Mutational analysis of a minibinder against RadC

The target is the DNA repair protein RadC, from a metagenomic sequence that may represent a single domain. The site is a largely hydrophobic face of its strands, bordered by loops and a short acidic stretch of helix. The binder has 78 residues.

Target sequence: MEHEVFAVLFLDSQLQLIEYQEMFRGTLASAAVPPREVVKEALKLNAGAIIMAHNHPSGTAEPSSSDCNLTTQIKDALGLIDVRVLDHIVVAGDRTTSFVERGLL

Starting binder: MRSPAARRIVEIIDSRLGGRDVISLREVEEVFREPEVRRITRRDLVEGYFEASEEGSKNAKGLYLFALAALRREERRR

Modelled complex:
């Protein structure tokens, strides 16, 4: 995997898949992802929930402090408009980590 | 290395979408209860995700991630 990709699965209030979007692609860490852009897309799509995912080109699936901070910011922002964050999945090589399973959501 | 099992789960999901236009997270969780897909692992789905990325298929990437999320949710319910 040559680039970090931050992606969002937008779901309606019945958890039906509305759309998959790759919102940011580049060499920057998750700290460069603006939560306001996720909020804008959630409102545009009338989402009721999201699942976030991103990859670590470094090969570690451990969530970073930047990942955790971003997740909290997005969860708080979406909470104000009644959009749930169901999970954040980190993908690294053949491994994945779930924020929910780690008690981080 | 490409995983035939991961392709199988996306084909099952696609077949169900073709009939209804939408699929819910719960419906995908139910797919993982079926005997023919019980062997599919998180690793199989991640391999499928990267295969789809190499092929430039954005729809397939989304389906593999959606299936991965559903599988993890089903595993927690057990």
């Amino acid at each position: 995997m040559e680039h970090e990709v931050f992606a969002v699965l937008f779901l309606d209030s019945q958890l039906q898949l509305i759309e998959y979007q790759e919102m940011f692609r580049g060499t920057l860490a998750s700290a460069a992802v603006p939560p306001r852009e996720v909020v804008k897309e959630a409102l545009k799509l009338n989402a009721g929930a999201i699942i976030m995912a991103h990859n670590h080109p470094s090969g570690t699936a451990e969530p970073s402090s930047s990942d955790c901070n971003l997740t909290t910011q997005i969860k708080d922002a979406l909470g104000l408009i009644d959009v749930r964050v169901l999970d954040h999945i980190v993908v690294a090589g053949d491994r994945t980590t779930s924020f929910v399973e780690r008690g981080l959501l | 290395m490409r995983s035939p099992a991961a392709r199988r789960i996306v084909e099952i999901i696609d077949s169900r979408l073709g009939g209804r236009d939408v699929i819910s997270l719960r419906e995908v969780e139910e797919v993982f209860r079926e005997p023919e897909v019980r062997r599919i692992t998180r690793r199989d789905l991640v391999e499928g995700y990267f295969e789809a990325s190499e092929e430039g298929s954005k729809n397939a990437k989304g389906l593999y991630l959606f299936a991965l999320a559903a599988l993890r949710r089903e595993e927690r319910r057990r």

All structures and effects described here come from computation, and no binding was measured.

Initially, binder I23 and L25 form backbone hydrogen bonds with target L17 and L15. Binder helix 4 lays L65, F66 and A69 over target L9, L11, L17, Y20, I51 and A53, while helix 3 reaches target V91 and D94. Binder R42, R72 and R76 form salt bridges with target E101. Each trial mutates the binder and is compared with the best design so far.

Trial 1. V28→L with G62→A is expected to enhance affinity. In helix 4, G62 only grazes target L9 and Y20, whereas alanine packs against Y20. The added methyl may fill a small gap and steady the helix. Position 28, in helix 2, has no lasting target contact with either residue, though it could contribute indirectly. Both mutations are carried forward.

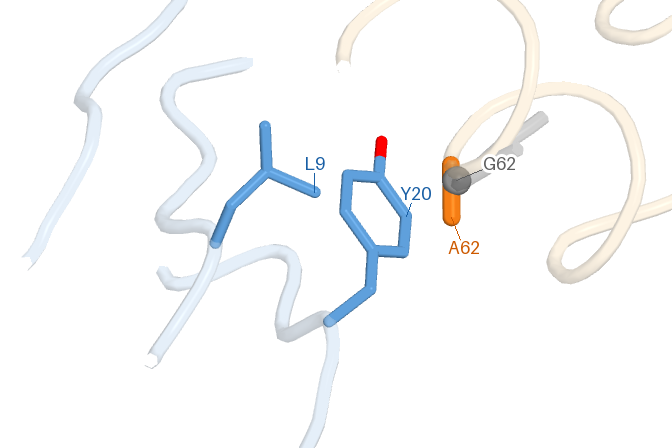
G62→A beside target L9 and Y20, with the old side chain in gray, the new one in orange and target residues in blue. Each close-up shows one of several predicted models, with close polar atoms joined by dashes; the description keeps to bonds found in a majority of the models.

Trial 2. S24→Q with R72→K gives a much poorer predicted binder. Loop position 24 still rests on target Q16. In helix 4, lysine keeps the arginine's hydrogen bond to target T96 and salt bridge to E101, but its packing shifts from T97 and E101 toward I89. Binder Y49 and F50 also lose contact with target V91 and A92, respectively. Preserving the charge evidently does not preserve the whole interface.

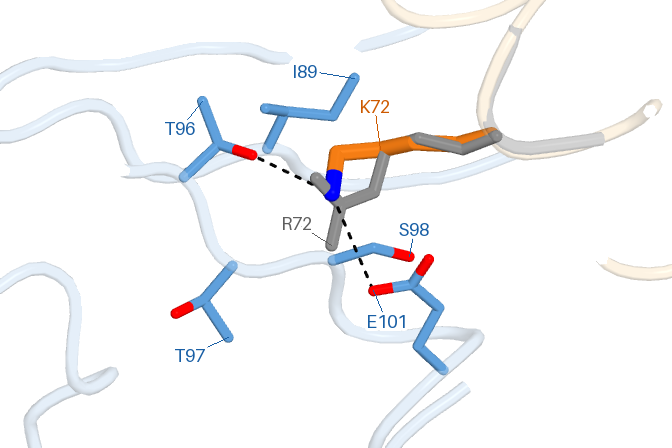
R72→K with target I89, T96, T97, S98 and E101.

Trial 3. The variant with D14→E, S57→D and R76→A is predicted to bind better. Alanine gives up the packing of R76, in helix 4, against target V100 and E101, so that contact appears dispensable. Positions 14 (helix 1) and 57 (a loop) stay clear of the target. The contacts do not explain the gain, and all three mutations are kept.

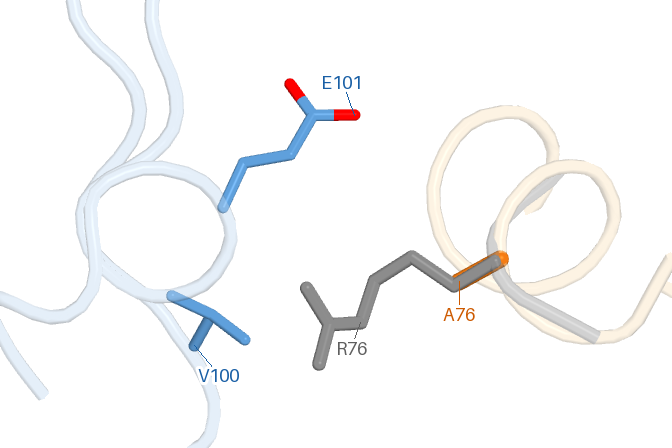
R76→A with target V100 and E101.

Trial 4. Combining L25→F, R42→L and A62→I is expected to reduce affinity sharply, and no reliable bound arrangement emerges. Beforehand, L25 in helix 2 packs on target L15 and I51, R42 in helix 3 pairs with E101, and A62 sits against Y20. Crowding by the larger side chains and removal of the salt bridge are both plausible causes.

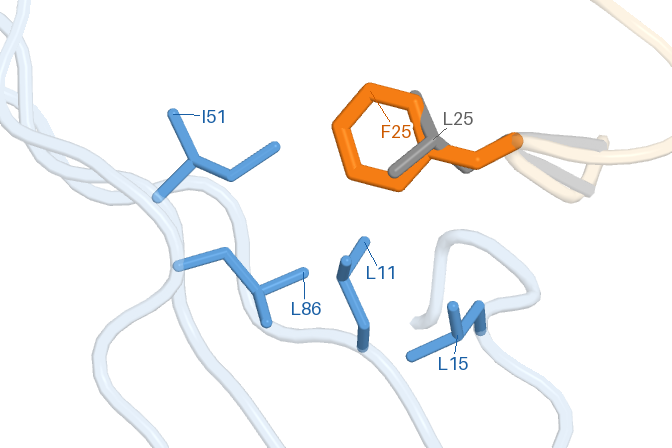
L25→F, overlaid on the earlier design's pose, with target L11, L15, I51 and L86.

Trial 5. S53→N with L68→Y leaves predicted affinity about the same. In helix 4, tyrosine turns the leucine's glancing contacts into packing on target I89 and T96 and a hydrogen bond to T96. Position 53, in helix 3, still just brushes target M1. Other helix 3 contacts with target N55, V91 and T96 disappear, perhaps offsetting the gain. Neither mutation is kept.

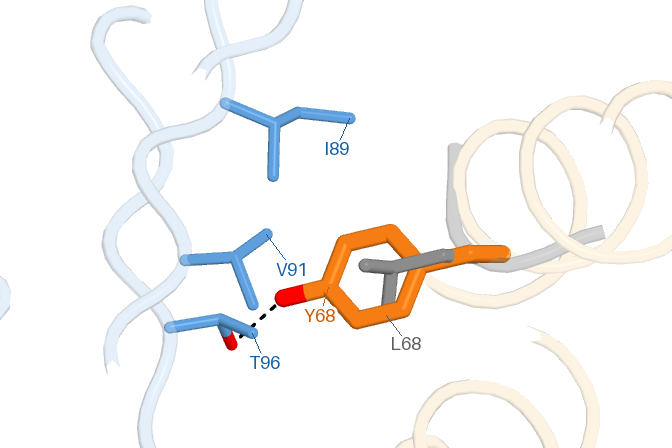
L68→Y with target I89, V91 and T96.

Trial 6. With L25→F and K61→M, the design is predicted to bind much worse. Phenylalanine retains the backbone hydrogen bond to target L15 and the packing on L15 and I51. Methionine, in helix 4, still lies on target Y20 but cannot form the salt bridge to E22, which binder K58 takes over. With so much conserved, the size of the loss is hard to explain, although a poor fit of the ring at 25 would agree with trial 4.

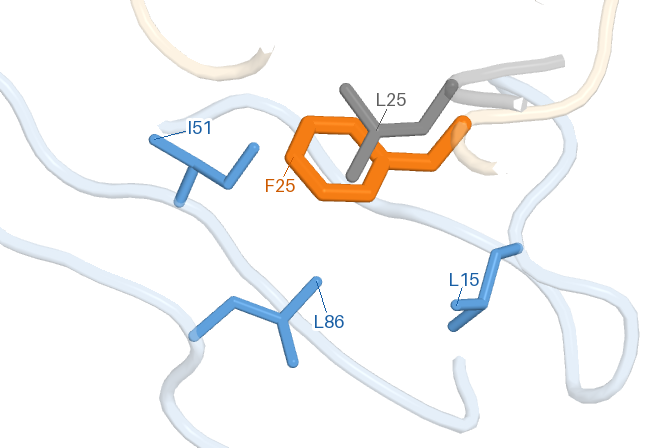
L25→F with target L15, I51 and L86.

Trial 7. L25→I, R42→G and L68→M together yield a far poorer predicted binder. Isoleucine keeps its hold on target L15 but no longer reaches I51. Glycine removes the packing on target T96 and the salt bridge to E101, and may loosen helix 3, whose V46, Y49 and F50 all lose contacts. Methionine at 68 is as marginally engaged as leucine.

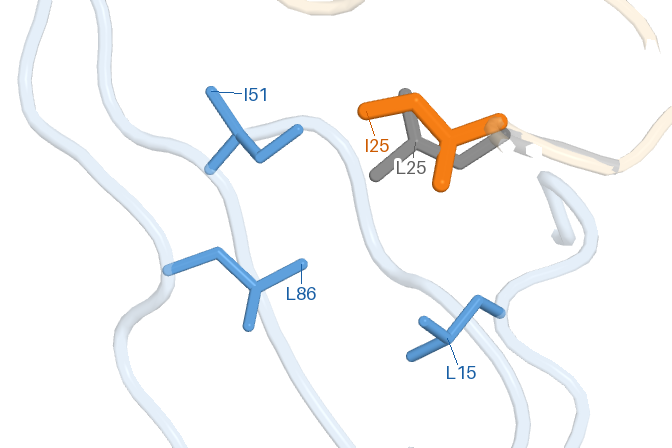
L25→I with target L15, I51 and L86.

Trial 8. I9→L with A60→L is expected to enhance affinity. Neither position, in helices 1 and 4 respectively, contacts the target steadily before or after, and binder V46 and K61 actually lose packing on target V91 and Y20. Better packing within the binder is a possible reason, but the interface offers no explanation. Both mutations are carried forward.

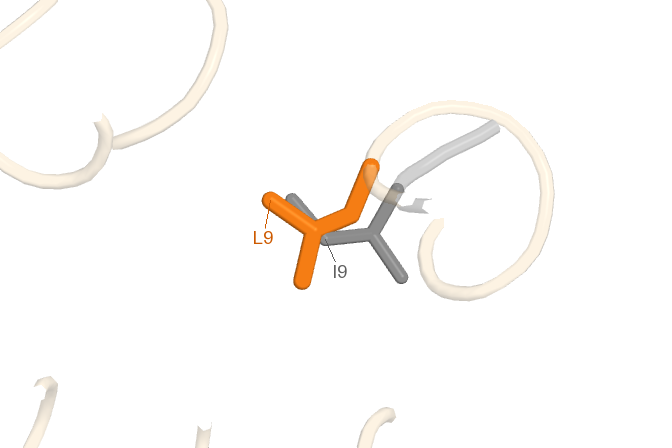
I9→L, with no target residue near enough to be drawn.

Trial 9. The combination of Y49→H, A69→N and R72→F is predicted to bind far worse. The binder shifts on the target: position 49 moves from target V91 to Y20, position 69 from I51 to Q16 and L17, and position 72 from D87, S98, V100 and E101 to L15 and I51. A polar asparagine may be ill suited to the hydrophobic spot that alanine covers, though any of the three could drive the move.

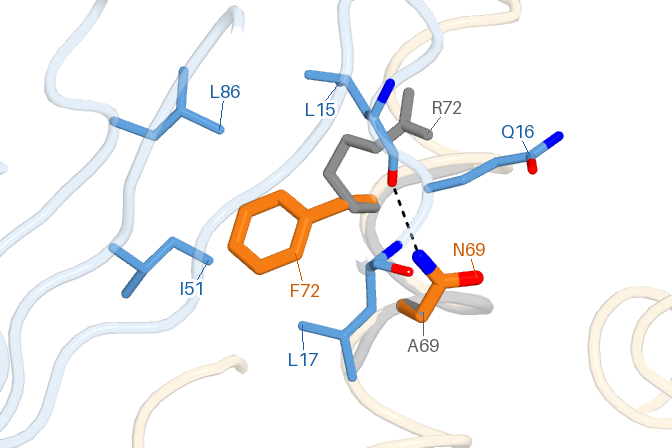
R72→F and A69→N, with the old binder overlaid on the new pose, near target L15, Q16, L17, I51 and L86.

Trial 10. A large drop in predicted affinity follows S24→N, F50→Y and R72→K. Position 24 stays on target Q16. In helix 3, tyrosine adds a hydrogen bond to the backbone of target G93 but gives up packing on N55 and A92. Lysine bonds to target T96 and E101 instead of forming the arginine's salt bridge to D87. As in trial 2, positions 24 and 72 change together, so their effects cannot be separated.

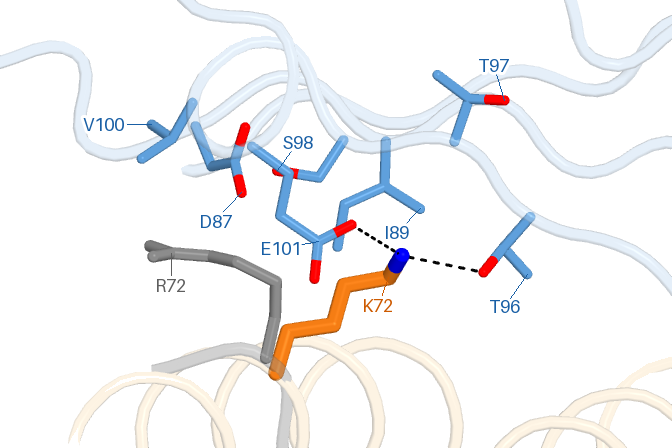
R72→K with target D87, I89, T96, S98, V100 and E101.

Trial 11. A62→E with L65→F makes a much poorer predicted binder, with no dependable pose. Both original helix 4 residues pack on target Y20, and L65 also covers A53. Glutamate would bring a charge into this largely hydrophobic patch, and phenylalanine would add bulk beside it.

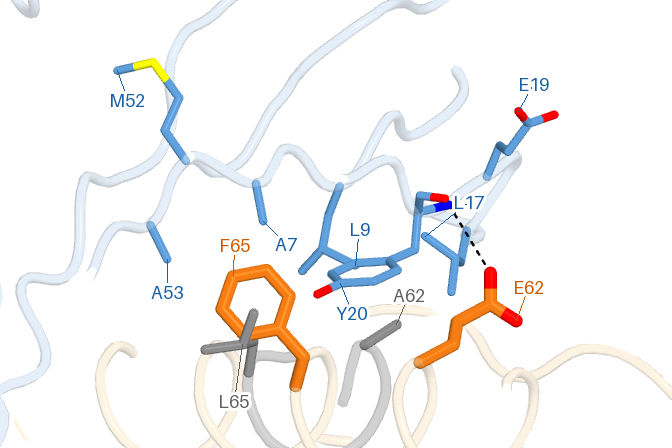
L65→F and A62→E with target L9, L17, Y20 and A53.

Trial 12. A62→V with F66→Y is expected to reduce affinity greatly, and the model finds no convincing placement for the binder. F66 in helix 4 sits among target L9, L11, L17 and I51, where a hydroxyl would probably lack a partner. Isoleucine, glutamate and valine at 62 all accompany loss of the pose, suggesting little room against target Y20, although none is tested alone.

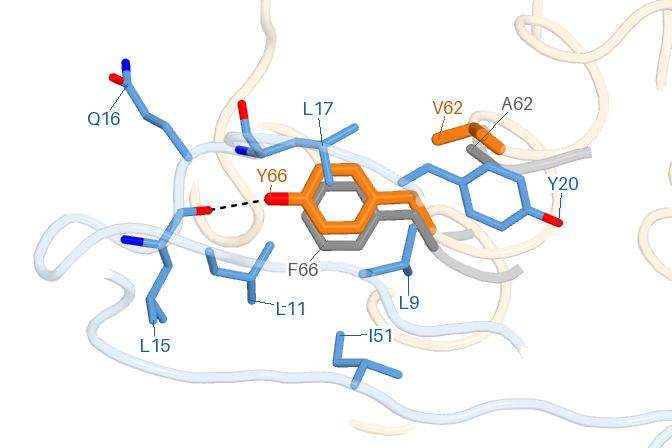
F66→Y and A62→V with target L9, L11, L17, Y20 and I51.

Trial 13. The L25→I, R72→E variant is predicted to bind much worse. Isoleucine reproduces the contacts of leucine with target L15. Glutamate, however, forfeits the salt bridge to target D87 and the packing on V100, and places a negative charge near E101. Repulsion from this acidic edge is a likely contributor.

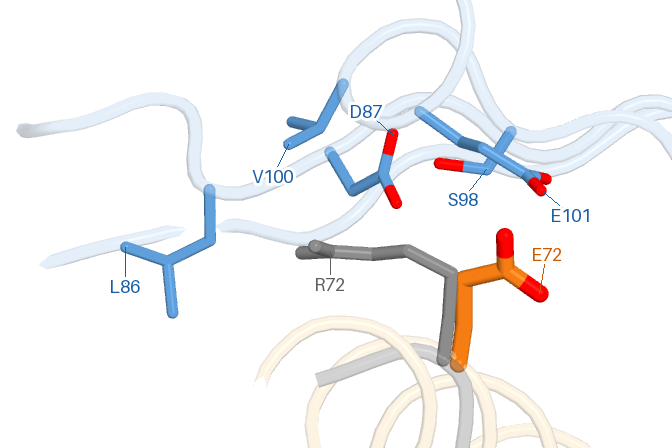
R72→E with target D87, S98, V100 and E101.

Trial 14. V22→Y with F50→T has little effect on predicted binding. In the binder's loop, tyrosine packs on target L17, which valine only skims. Threonine abandons the phenylalanine's packing on target N55, V91 and A92 and merely grazes G93. Either the changes compensate, or F50 matters less than its broad contact suggests. The best design so far is unchanged.

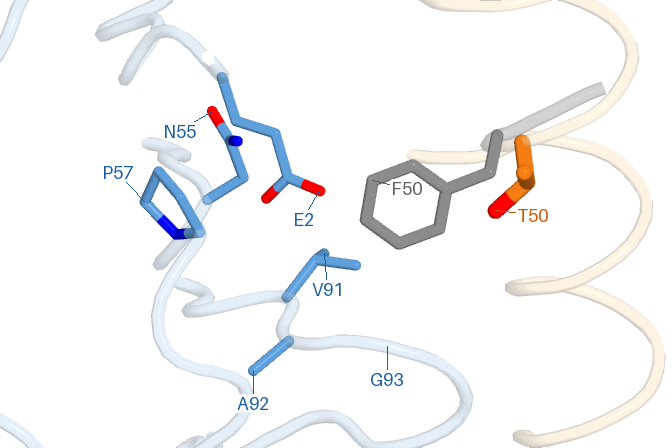
F50→T with target N55, V91, A92 and G93.

Trial 15. L25→E, L68→F and R72→A are together expected to reduce affinity severely, leaving the pose unresolved. A charge replaces the leucine that packs on target L15, a larger ring replaces the leucine on I89, and alanine cannot pair with D87. The damage may come from any of these.

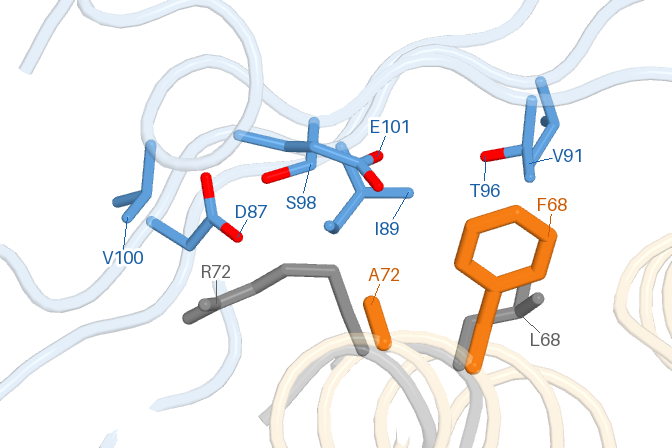
R72→A and L68→F, overlaid on the earlier design's pose, with target D87, I89, T96, S98, V100 and E101.

Trial 16. L65→I with R72→N produces a poorer predicted binder. Isoleucine keeps the packing on target Y20 and A53 and adds L9. The short, neutral asparagine touches only target E101, losing the salt bridge to D87 and the packing on S98 and V100. That retreat is the more visible cause, though the branched isoleucine may also suit the helix less well.

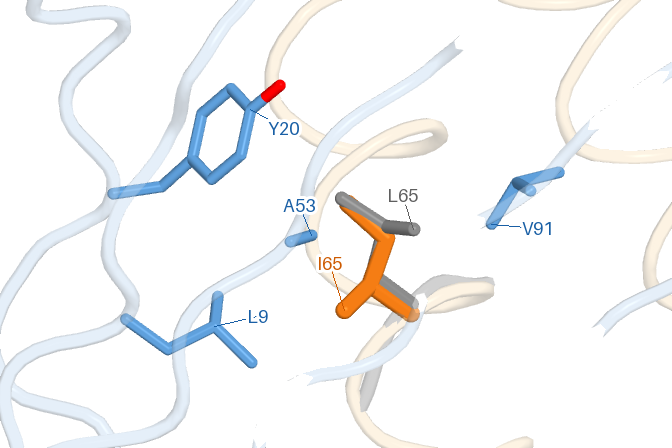
L65→I with target L9, Y20, A53 and V91.

Trial 17. With S53→E and L65→W, predicted affinity falls steeply. Glutamate trades the serine's hydrogen bond to target E2 for a salt bridge to R25, but lies near the like charge of E22. Tryptophan extends the leucine's packing to target L9, I89 and V91, while binder R42 and V46 lose T96 and Y49 loses V91. The large ring may gain its contacts by displacing helix 3.

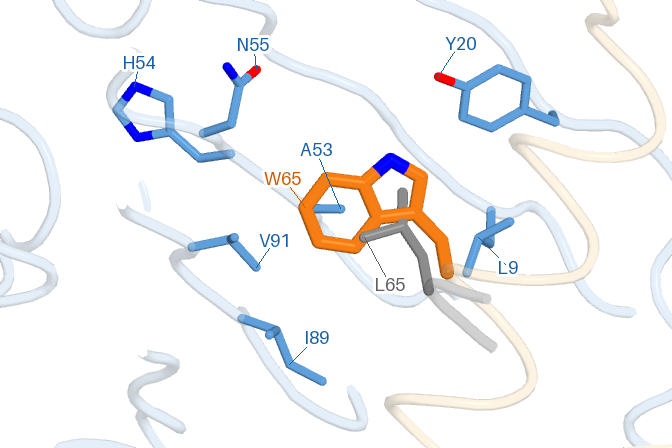
L65→W with target L9, Y20, A53, I89 and V91.

Trial 18. The variant carrying V22→R, V46→F and R72→F is predicted to bind about as well as the best design so far. R22 packs on target Q16 and I18, and F46 in helix 3 spreads from target D94 and T96 onto V91, A92 and G93. F72 loses the salt bridge to target D87 but lies across I89, T96, T97, S98 and E101. Added packing may compensate, so a positive charge at 72 does not seem essential. None of the three is retained.

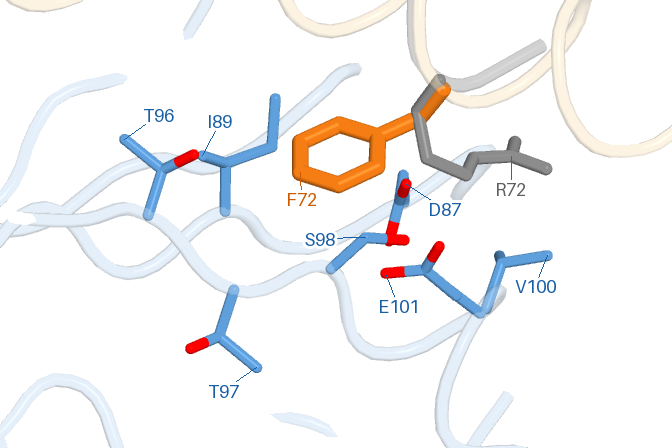
R72→F with target D87, I89, T96, T97, S98 and E101.

Trial 19. V22→L with E54→K leaves expected affinity essentially unchanged. Leucine packs on target Q16 and I18, where valine only brushes Q16 and L17, and position 54 in helix 3 has no steady target contact in either form. As in trials 14 and 18, a larger residue at 22 is accommodated without net benefit. The pair is not kept.

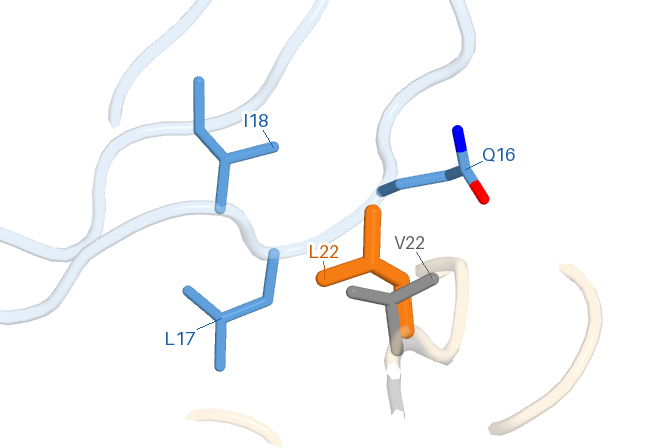
V22→L with target Q16, L17 and I18.

The best design overall is that of trial 8, carrying I9→L, D14→E, V28→L, S57→D, A60→L, G62→A and R76→A. It is predicted to bind far better than the start, with a confidently modelled interface. Of the new residues, only A62 packs on the target.

Final binder: MRSPAARRLVEIIESRLGGRDVISLRELEEVFREPEVRRITRRDLVEGYFEASEEGDKNLKALYLFALAALRREEARR

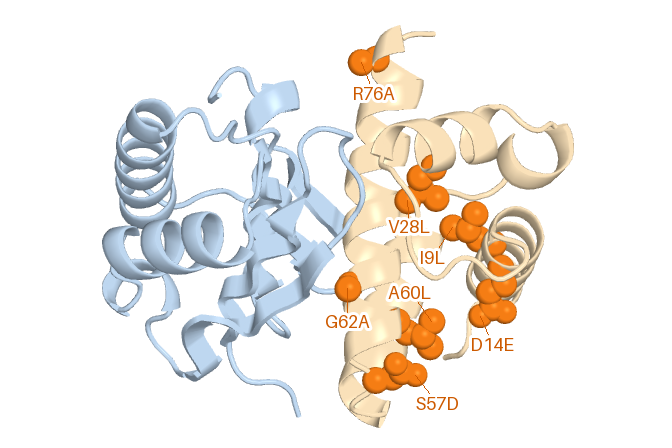
The final complex, with the target in pale blue, the binder in pale orange and side chains that differ from the start as orange spheres.

The predictions favor a binder that covers the target's hydrophobic face with closely fitting nonpolar side chains: F66 on target L9, L11, L17 and I51, L65 on Y20 and A53, and small alanines at 62 and 69 on Y20 and I51. Alongside these, binder I23 and L25 pair through their backbones with target L17 and L15. Leucine is preferred at 25, since every variant replacing it is predicted to bind far worse, though each also carries other mutations.

At the rim, the predictions favor basic residues facing target acids: binder R42 with E101, R43 with D94, K61 with E22 and R72 with D87. Position 72 seems to suit a long or broad side chain, with arginine the safest choice and phenylalanine tolerated in one combination. Binder V46, Y49 and F50 cover the target's stretch from V91 to T96, but 46 and 50 admit alternatives in some combinations, as do 22 and 68, and R76 appears unnecessary.

The changes to avoid, as inferred from combined mutations, are anything larger than alanine at 62, aromatic bulk at 65, polar groups at 66 or 69, and a negative charge at 72. Extra contacts alone do not reliably improve predicted binding, and positions away from the interface are worth exploring.